The target is a PilZ domain-containing protein from Rhizobiaceae.

Target sequence: MEQPDRRRQPRLRALKAGRAILPGGHSTFDCMIRNLSPLGAKVSFESTADIPPQFRLRLEDGTTHDCAVKWRSPREIGVEFLDALAS

Starting nanobody, numbered sequentially along its chain: QVQLVESGGALVQPGGSLRLSCAASGFTVSGLLSRWYRQAPGKEREWVAGMSSDGDLTSYEDSVKGRFTISRDDARNTVYLQMNSLKPEDTAVYYCNVYYGRHYWGQGTQVTVSS

A model of the two together, with the target as the first chain:
């Protein structure tokens, strides 16, 4: 009776709060992180217009990633993590 | 068999330059995220540089920015790390890393910067 893992799991698939830190460190944007994986994530913003092609992402647990934008829509950015991944 | 092999490490004087190579066999590095790490004796392995899967974007640890450059030659299936203005604190074993279903690592290549 055990279901396959087709649904979002609370730790892995729940929305996580985060903050995008732009180059230079002077500008930050609140965001929500979805589909977190060892290679990247989908990141939701109120608007993606001011998010540069690279930025640092800080998660609530203190984990940070150097992100490269792979694709962009008005409210979402798909990123790859260029630096070390959190385990 | 899937393998990464680093080469190019040497003993060099401060201010010198080296180019490290990471040759891949058993899979293609084009289209994969590539990274370089280093580990000095008694220290944890630390990230040095990364390159996006399409090769367009790169990122560097603060202490190497402006001195190190990651790049890739798809025809040779090889990832590079050009290291300029080397300092004694750059002394370490350098490892390349690629994720292809899991993390793959090379054996490392020793870089020693000493006068």

Every structure and outcome here is a computed prediction, and none rests on measured binding.

## Step 1: L57Y and H103V

Swap in L57Y and H103V and the nanobody ends up a stronger predicted binder. In CDR2, Tyr57 rests on the target's Pro53, Gln54 and Ala68, just as leucine did. In CDR3, His103 grazed target Leu85, while Val103 grazes target Ser87. These contacts don't explain the gain or single out either mutation. Both enter the working design, the best so far.

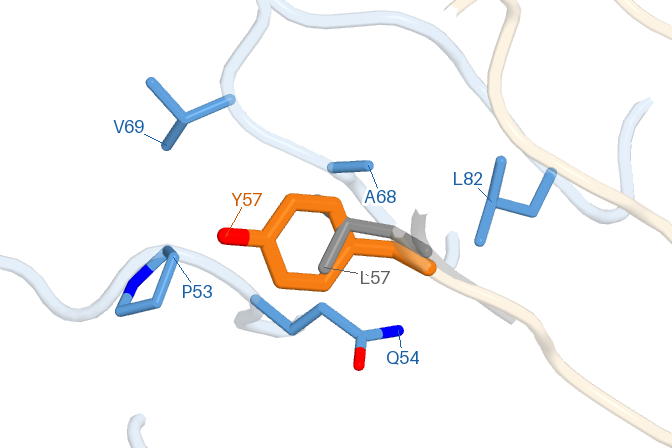
L57Y, with the old side chain gray, the new one orange, and target residues including Pro53, Gln54 and Ala68 blue. Here and below, any dashes link polar atoms that lie close in one sampled model; a bond that most other predictions lack is treated as absent in the text.

## Step 2: R35L

The R35L variant is expected to lose much of its affinity. Arg35, in CDR1, hydrogen-bonds to the backbone of target Phe81 and leans on target Ala84. With leucine, no reliable binding pose emerges, plausibly because this shorter, nonpolar side chain cannot donate a hydrogen bond. Arg35 stays.

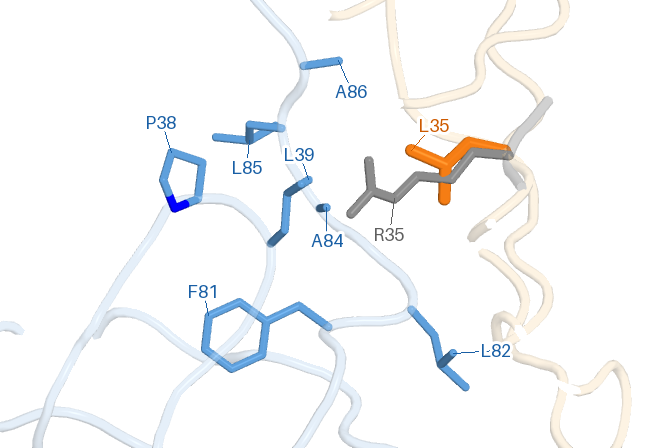
R35L beside target Phe81, Leu82 and Ala84.

## Step 3: L33V

Variant L33V is predicted to be affinity-enhancing. Leu33, in CDR1, only brushed the target's Leu39, Glu80, Phe81 and Leu82, whereas valine settles against Glu80 and Leu82. The binder's framework residues Tyr37 and Trp47 also pick up contact with target Ala84, so the smaller side chain may let the surfaces fit more closely. Val33 joins the working design.

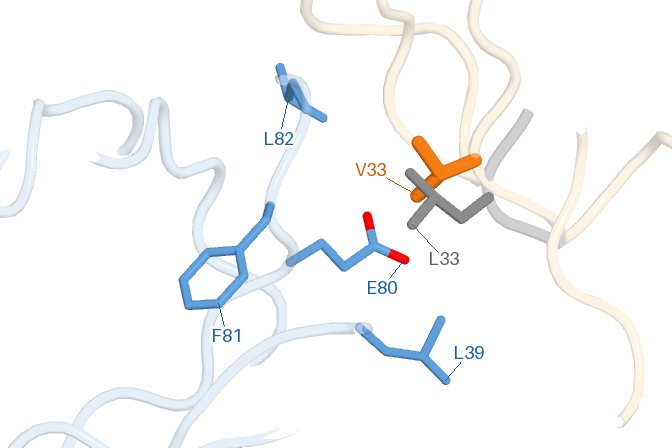
L33V among target Leu39, Glu80, Phe81 and Leu82.

## Step 4: R35Y and Y99I

Swap in R35Y and Y99I and modelled binding ends up far weaker. In the working design, Arg35 now bonds to the target backbone at Phe81 and Asp83. Tyrosine keeps only the Phe81 bond and lies against target Leu82 instead of Leu85. Ile99, in CDR3, preserves Tyr99's contact with target Leu39. The pose shifts, and the packing gained on target Leu82 and Ala84 in step 3 disappears. Either mutation could be responsible, and neither is kept.

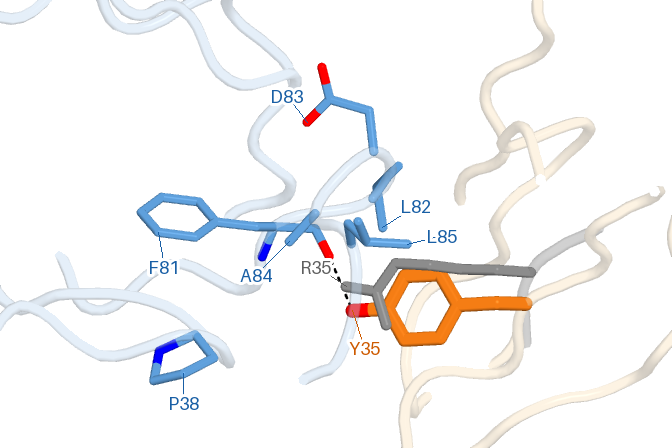
R35Y beside target Phe81, Leu82, Asp83 and Leu85.

## Step 5: R35M and T58H

The variant with R35M and T58H is predicted to lose affinity sharply. It has no dependable pose and is dropped. Methionine is long and flexible but cannot reproduce Arg35's hydrogen bonds. Thr58, in CDR2, bonds to target Gln54 through its backbone, which histidine could in principle also do. That casts suspicion on R35M without isolating it.

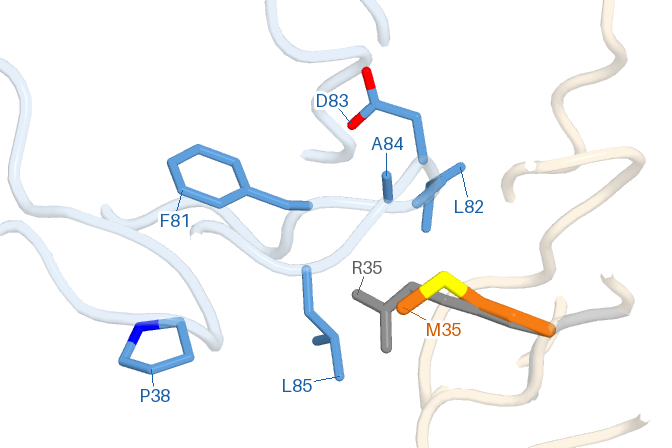
R35M laid onto the earlier design's pose, near target Phe81, Asp83 and Leu85.

## Step 6: V33R and S52Y

The pairing of V33R and S52Y is computed to be strongly affinity-lowering. Val33 sits against target Glu80 and Leu82, and Ser52, in CDR2, skims those residues and target Ala68. With both enlarged, the binder cannot be placed with confidence. Crowding at either position is a plausible cause, and the working design is unchanged.

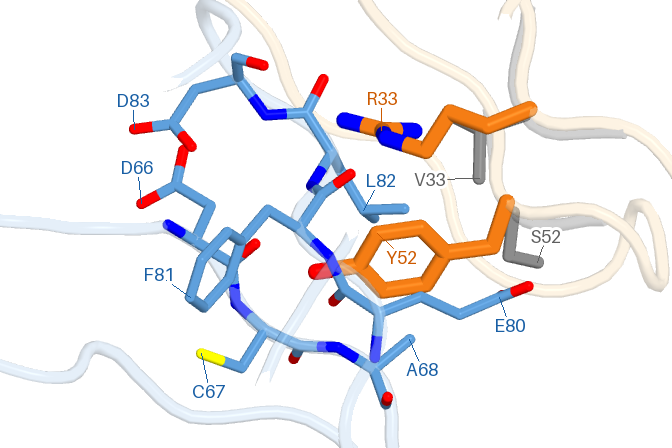
V33R and S52Y laid onto the earlier design's pose, near target Ala68, Glu80 and Leu82.

## Step 7: S52D

Swap in S52D and the nanobody ends up a much weaker predicted binder. Serine's light contacts give way to an uncertain pose. Aspartate would bring a negative charge close to target Glu80, so repulsion may add to a shortage of room. Ser52 stays.

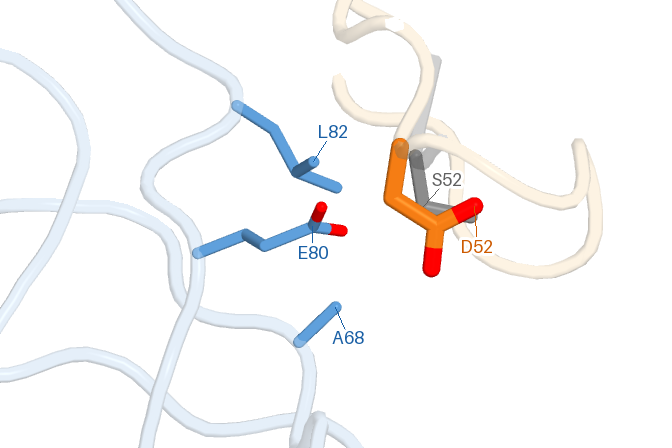
S52D laid onto the earlier design's pose, near target Ala68, Glu80 and Leu82.

## Step 8: G50S and N97S

The variant with G50S and N97S is expected to lose affinity. Gly50, in CDR2, hardly reached target Leu82, whereas serine presses against it and bonds to its backbone. However, the binder's Trp47 loses its own bond and packing there, so the new contact may displace a better one. In CDR3, Ser97 gives up Asn97's faint touch on target Leu85. The effects can't be separated, and both mutations are dropped.

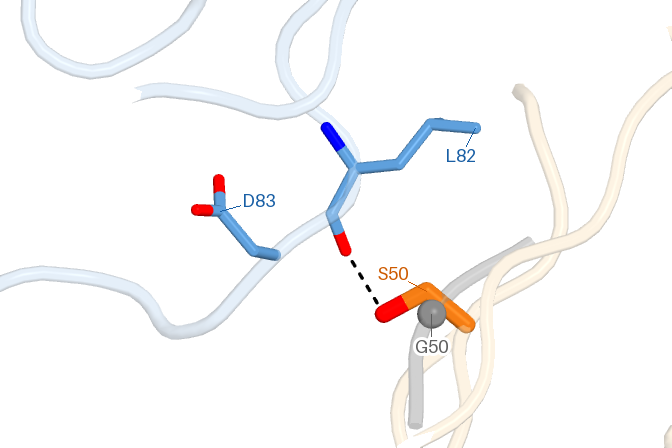
G50S beside target Leu82 and Asp83.

## Step 9: G50F

Variant G50F is predicted to be severely affinity-lowering. No convincing complex forms with a phenyl ring in glycine's place. Together with the serine result, this suggests that the binder's Trp47 and target Leu82 leave little room for a side chain. Gly50 stays.

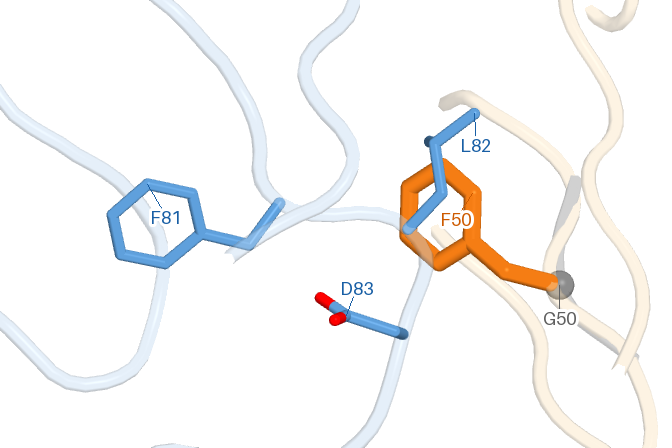
G50F laid onto the earlier design's pose, near target Phe81, Leu82 and Asp83.

## Step 10: R35H and S59G

Swap in R35H and S59G and computed binding ends up far weaker. The pose is unreliable, and both mutations are set aside. Histidine may be too short to reach the target backbone as Arg35 does. Glycine removes the Ser59 side chain in CDR2, which bonds to target Asp66 and touches target Leu82. Either loss could matter.

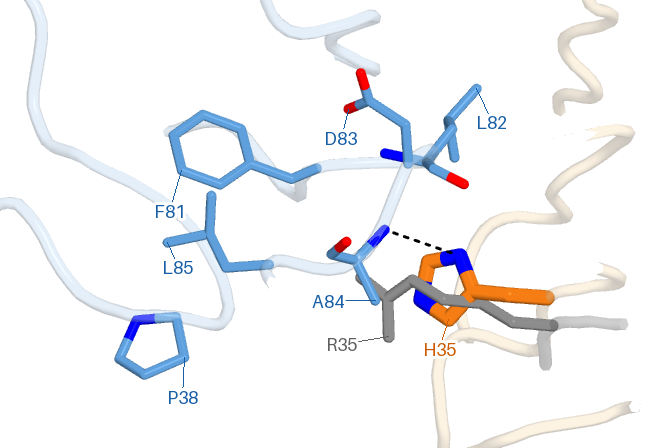
R35H beside target Phe81, Asp83 and Leu85.

## Step 11: S53N

The S53N variant is expected to lose a great deal of affinity. Ser53, in CDR2, hydrogen-bonds to target Lys70 and Glu80, and its backbone also bonds to Glu80. Asparagine merely brushes them, probably because its longer amide doesn't fit the same geometry.

Elsewhere in the binder, Val33 loses target Leu82, and Arg35 loses target Asp83 and Leu85. A new bond from binder Tyr37 to the backbone of target Ala84 doesn't compensate, so Ser53 stays.

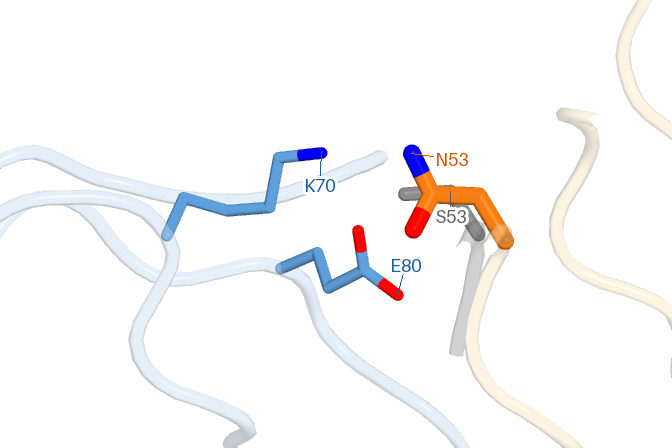
S53N beside target Lys70 and Glu80.

## Step 12: R35W and T58Y

The pairing of R35W and T58Y is modelled as strongly affinity-lowering. Where Arg35 held the target backbone and Thr58 held target Gln54, there is now no trustworthy pose. A rigid tryptophan seems a poor substitute for arginine's flexible reach, though Tyr58 may contribute. Neither is kept.

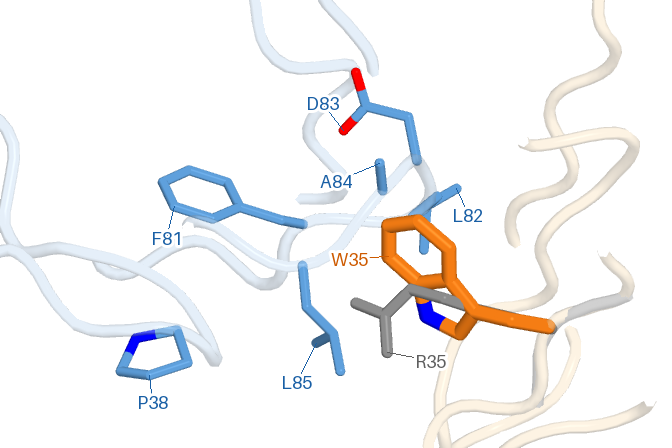
R35W laid onto the earlier design's pose, near target Phe81, Asp83 and Leu85.

## Step 13: Y99D

Swap in Y99D and the nanobody ends up a far weaker predicted binder. Aspartate still touches target Leu39, but a charged group is probably a poorer partner for leucine than an aromatic ring. The binder's Arg35 and Tyr37 gain contacts with target Ala84, and its Trp105 with target Ala86, while its Val33 and Arg35 suffer the same losses as in step 11. Tyr99 stays.

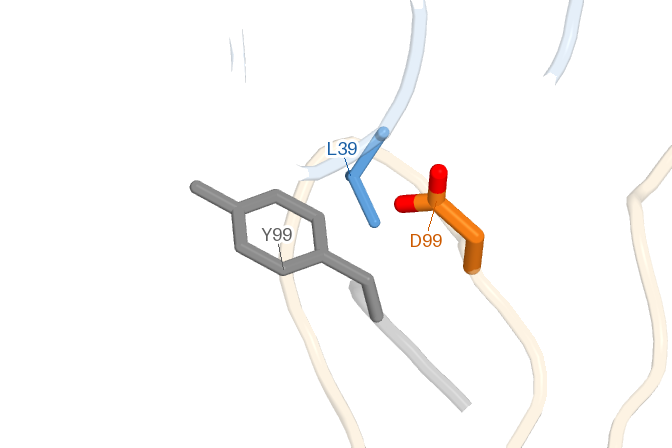
Y99D beside target Leu39.

## Step 14: N97V

The N97V variant is predicted to gain affinity. Valine, like asparagine, only grazes target Leu85, so the contacts offer no clear explanation. A nonpolar side chain may suit that leucine better, or valine may steady the strand leading into CDR3. Val97 joins the working design.

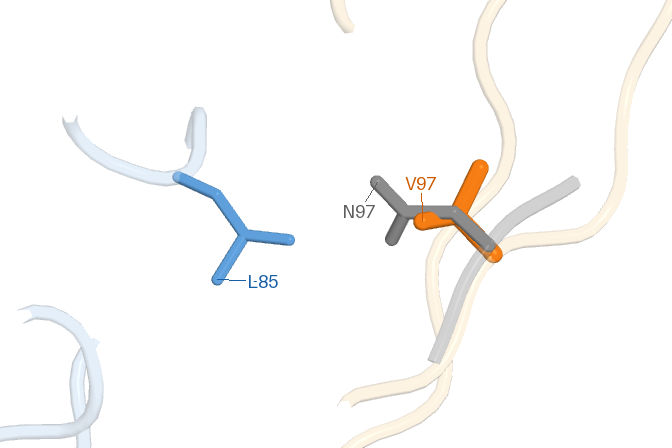
N97V beside target Leu85.

## Step 15: T58Q

Variant T58Q is computed to be roughly affinity-preserving. Both residues bond to target Gln54 through the binder's backbone, which likely explains the tolerance. The working design keeps Thr58.

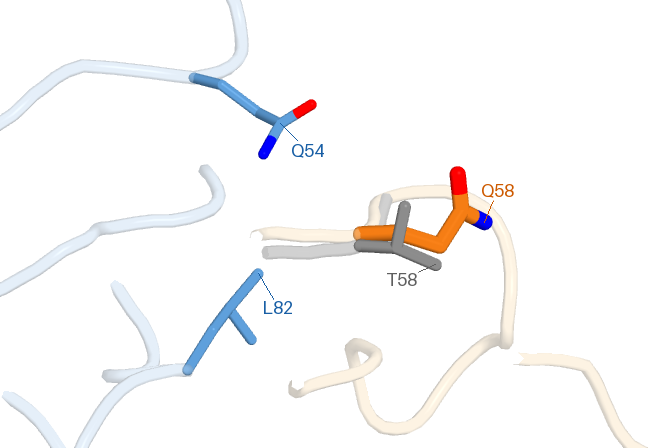
T58Q beside target Gln54 and Leu82.

## Step 16: V103H

Swap in V103H, restoring the starting residue, and modelled binding ends up weaker. Both side chains now lie against target Leu85, but nonpolar valine may be the better match. Val103 stays, and the result suggests it contributed in step 1.

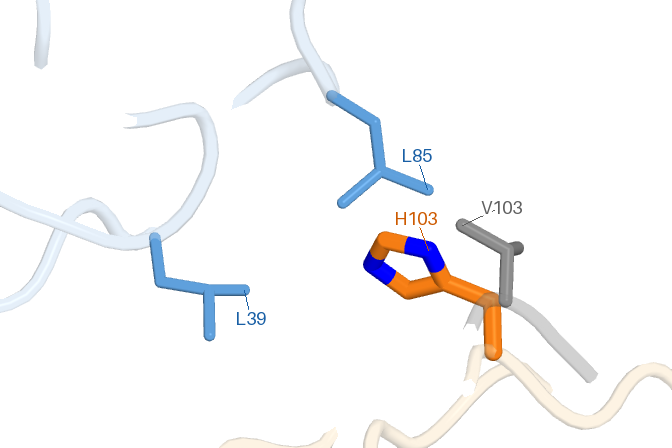
V103H beside target Leu39 and Leu85.

## Step 17: Y57L

The Y57L variant, another reversion, is expected to keep about the same affinity. Leucine and tyrosine both cover target Pro53, Gln54 and Ala68. This points to H103V as the useful half of step 1, although the design has changed since then. Tyr57 stays.

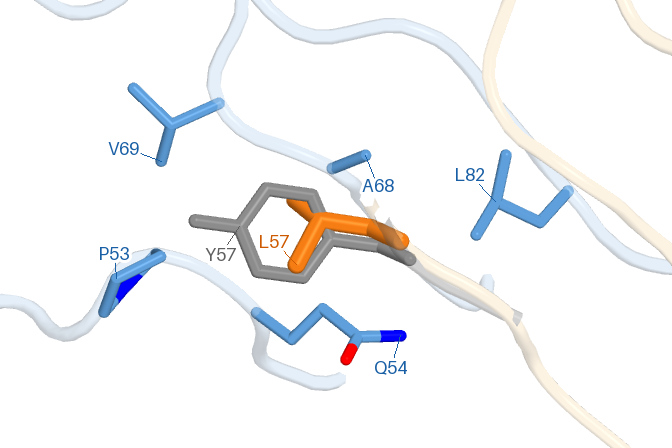
Y57L beside target Pro53, Gln54 and Ala68.

## The resulting design

The best design carries L33V, L57Y, N97V and H103V. It has a confidently modelled interface and is predicted to bind far better than the starting nanobody.

Final sequence: QVQLVESGGALVQPGGSLRLSCAASGFTVSGLVSRWYRQAPGKEREWVAGMSSDGDYTSYEDSVKGRFTISRDDARNTVYLQMNSLKPEDTAVYYCVVYYGRVYWGQGTQVTVSS

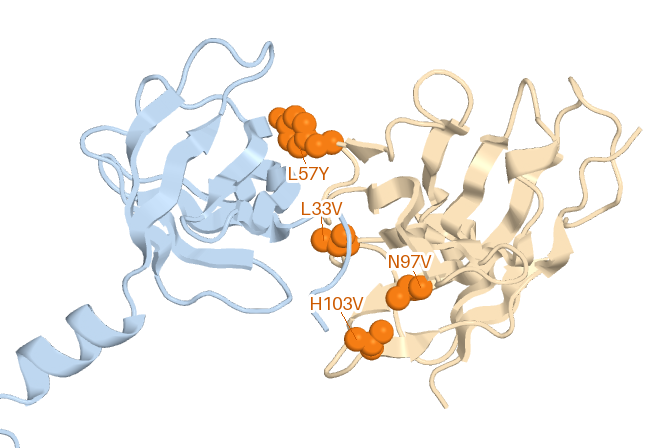
The whole final complex, with the target pale blue, the binder pale orange, and side chains that differ from the start as orange spheres.

## What this target wants

The predictions favor a binder that grips the target from Glu80 to Leu85, largely by its backbone. Binder Arg35 bonds to target Phe81 and Asp83, binder Trp47 to target Leu82, and binder Tyr37 to target Leu85. Every variant lacking Arg35 fares far worse, though only leucine was tried alone.

In CDR2, the predictions favor small polar side chains: Ser53 for target Glu80 and, less certainly, Ser59 for target Asp66. Compact residues also suit the binder around target Leu82, with valine at 33, glycine at 50 and serine at 52. In CDR3, the preference is for tyrosine at 99 against target Leu39 and nonpolar valines at 97 and 103 near target Leu85. There is more freedom at binder position 57, which takes leucine or tyrosine, and at 58, which takes threonine or glutamine.

The predictions argue against replacing the binder's Arg35, adding bulk at 50 or 53, or putting a negative charge at 52 or 99. They also discourage new contacts that come at the expense of the existing hold on the target's backbone.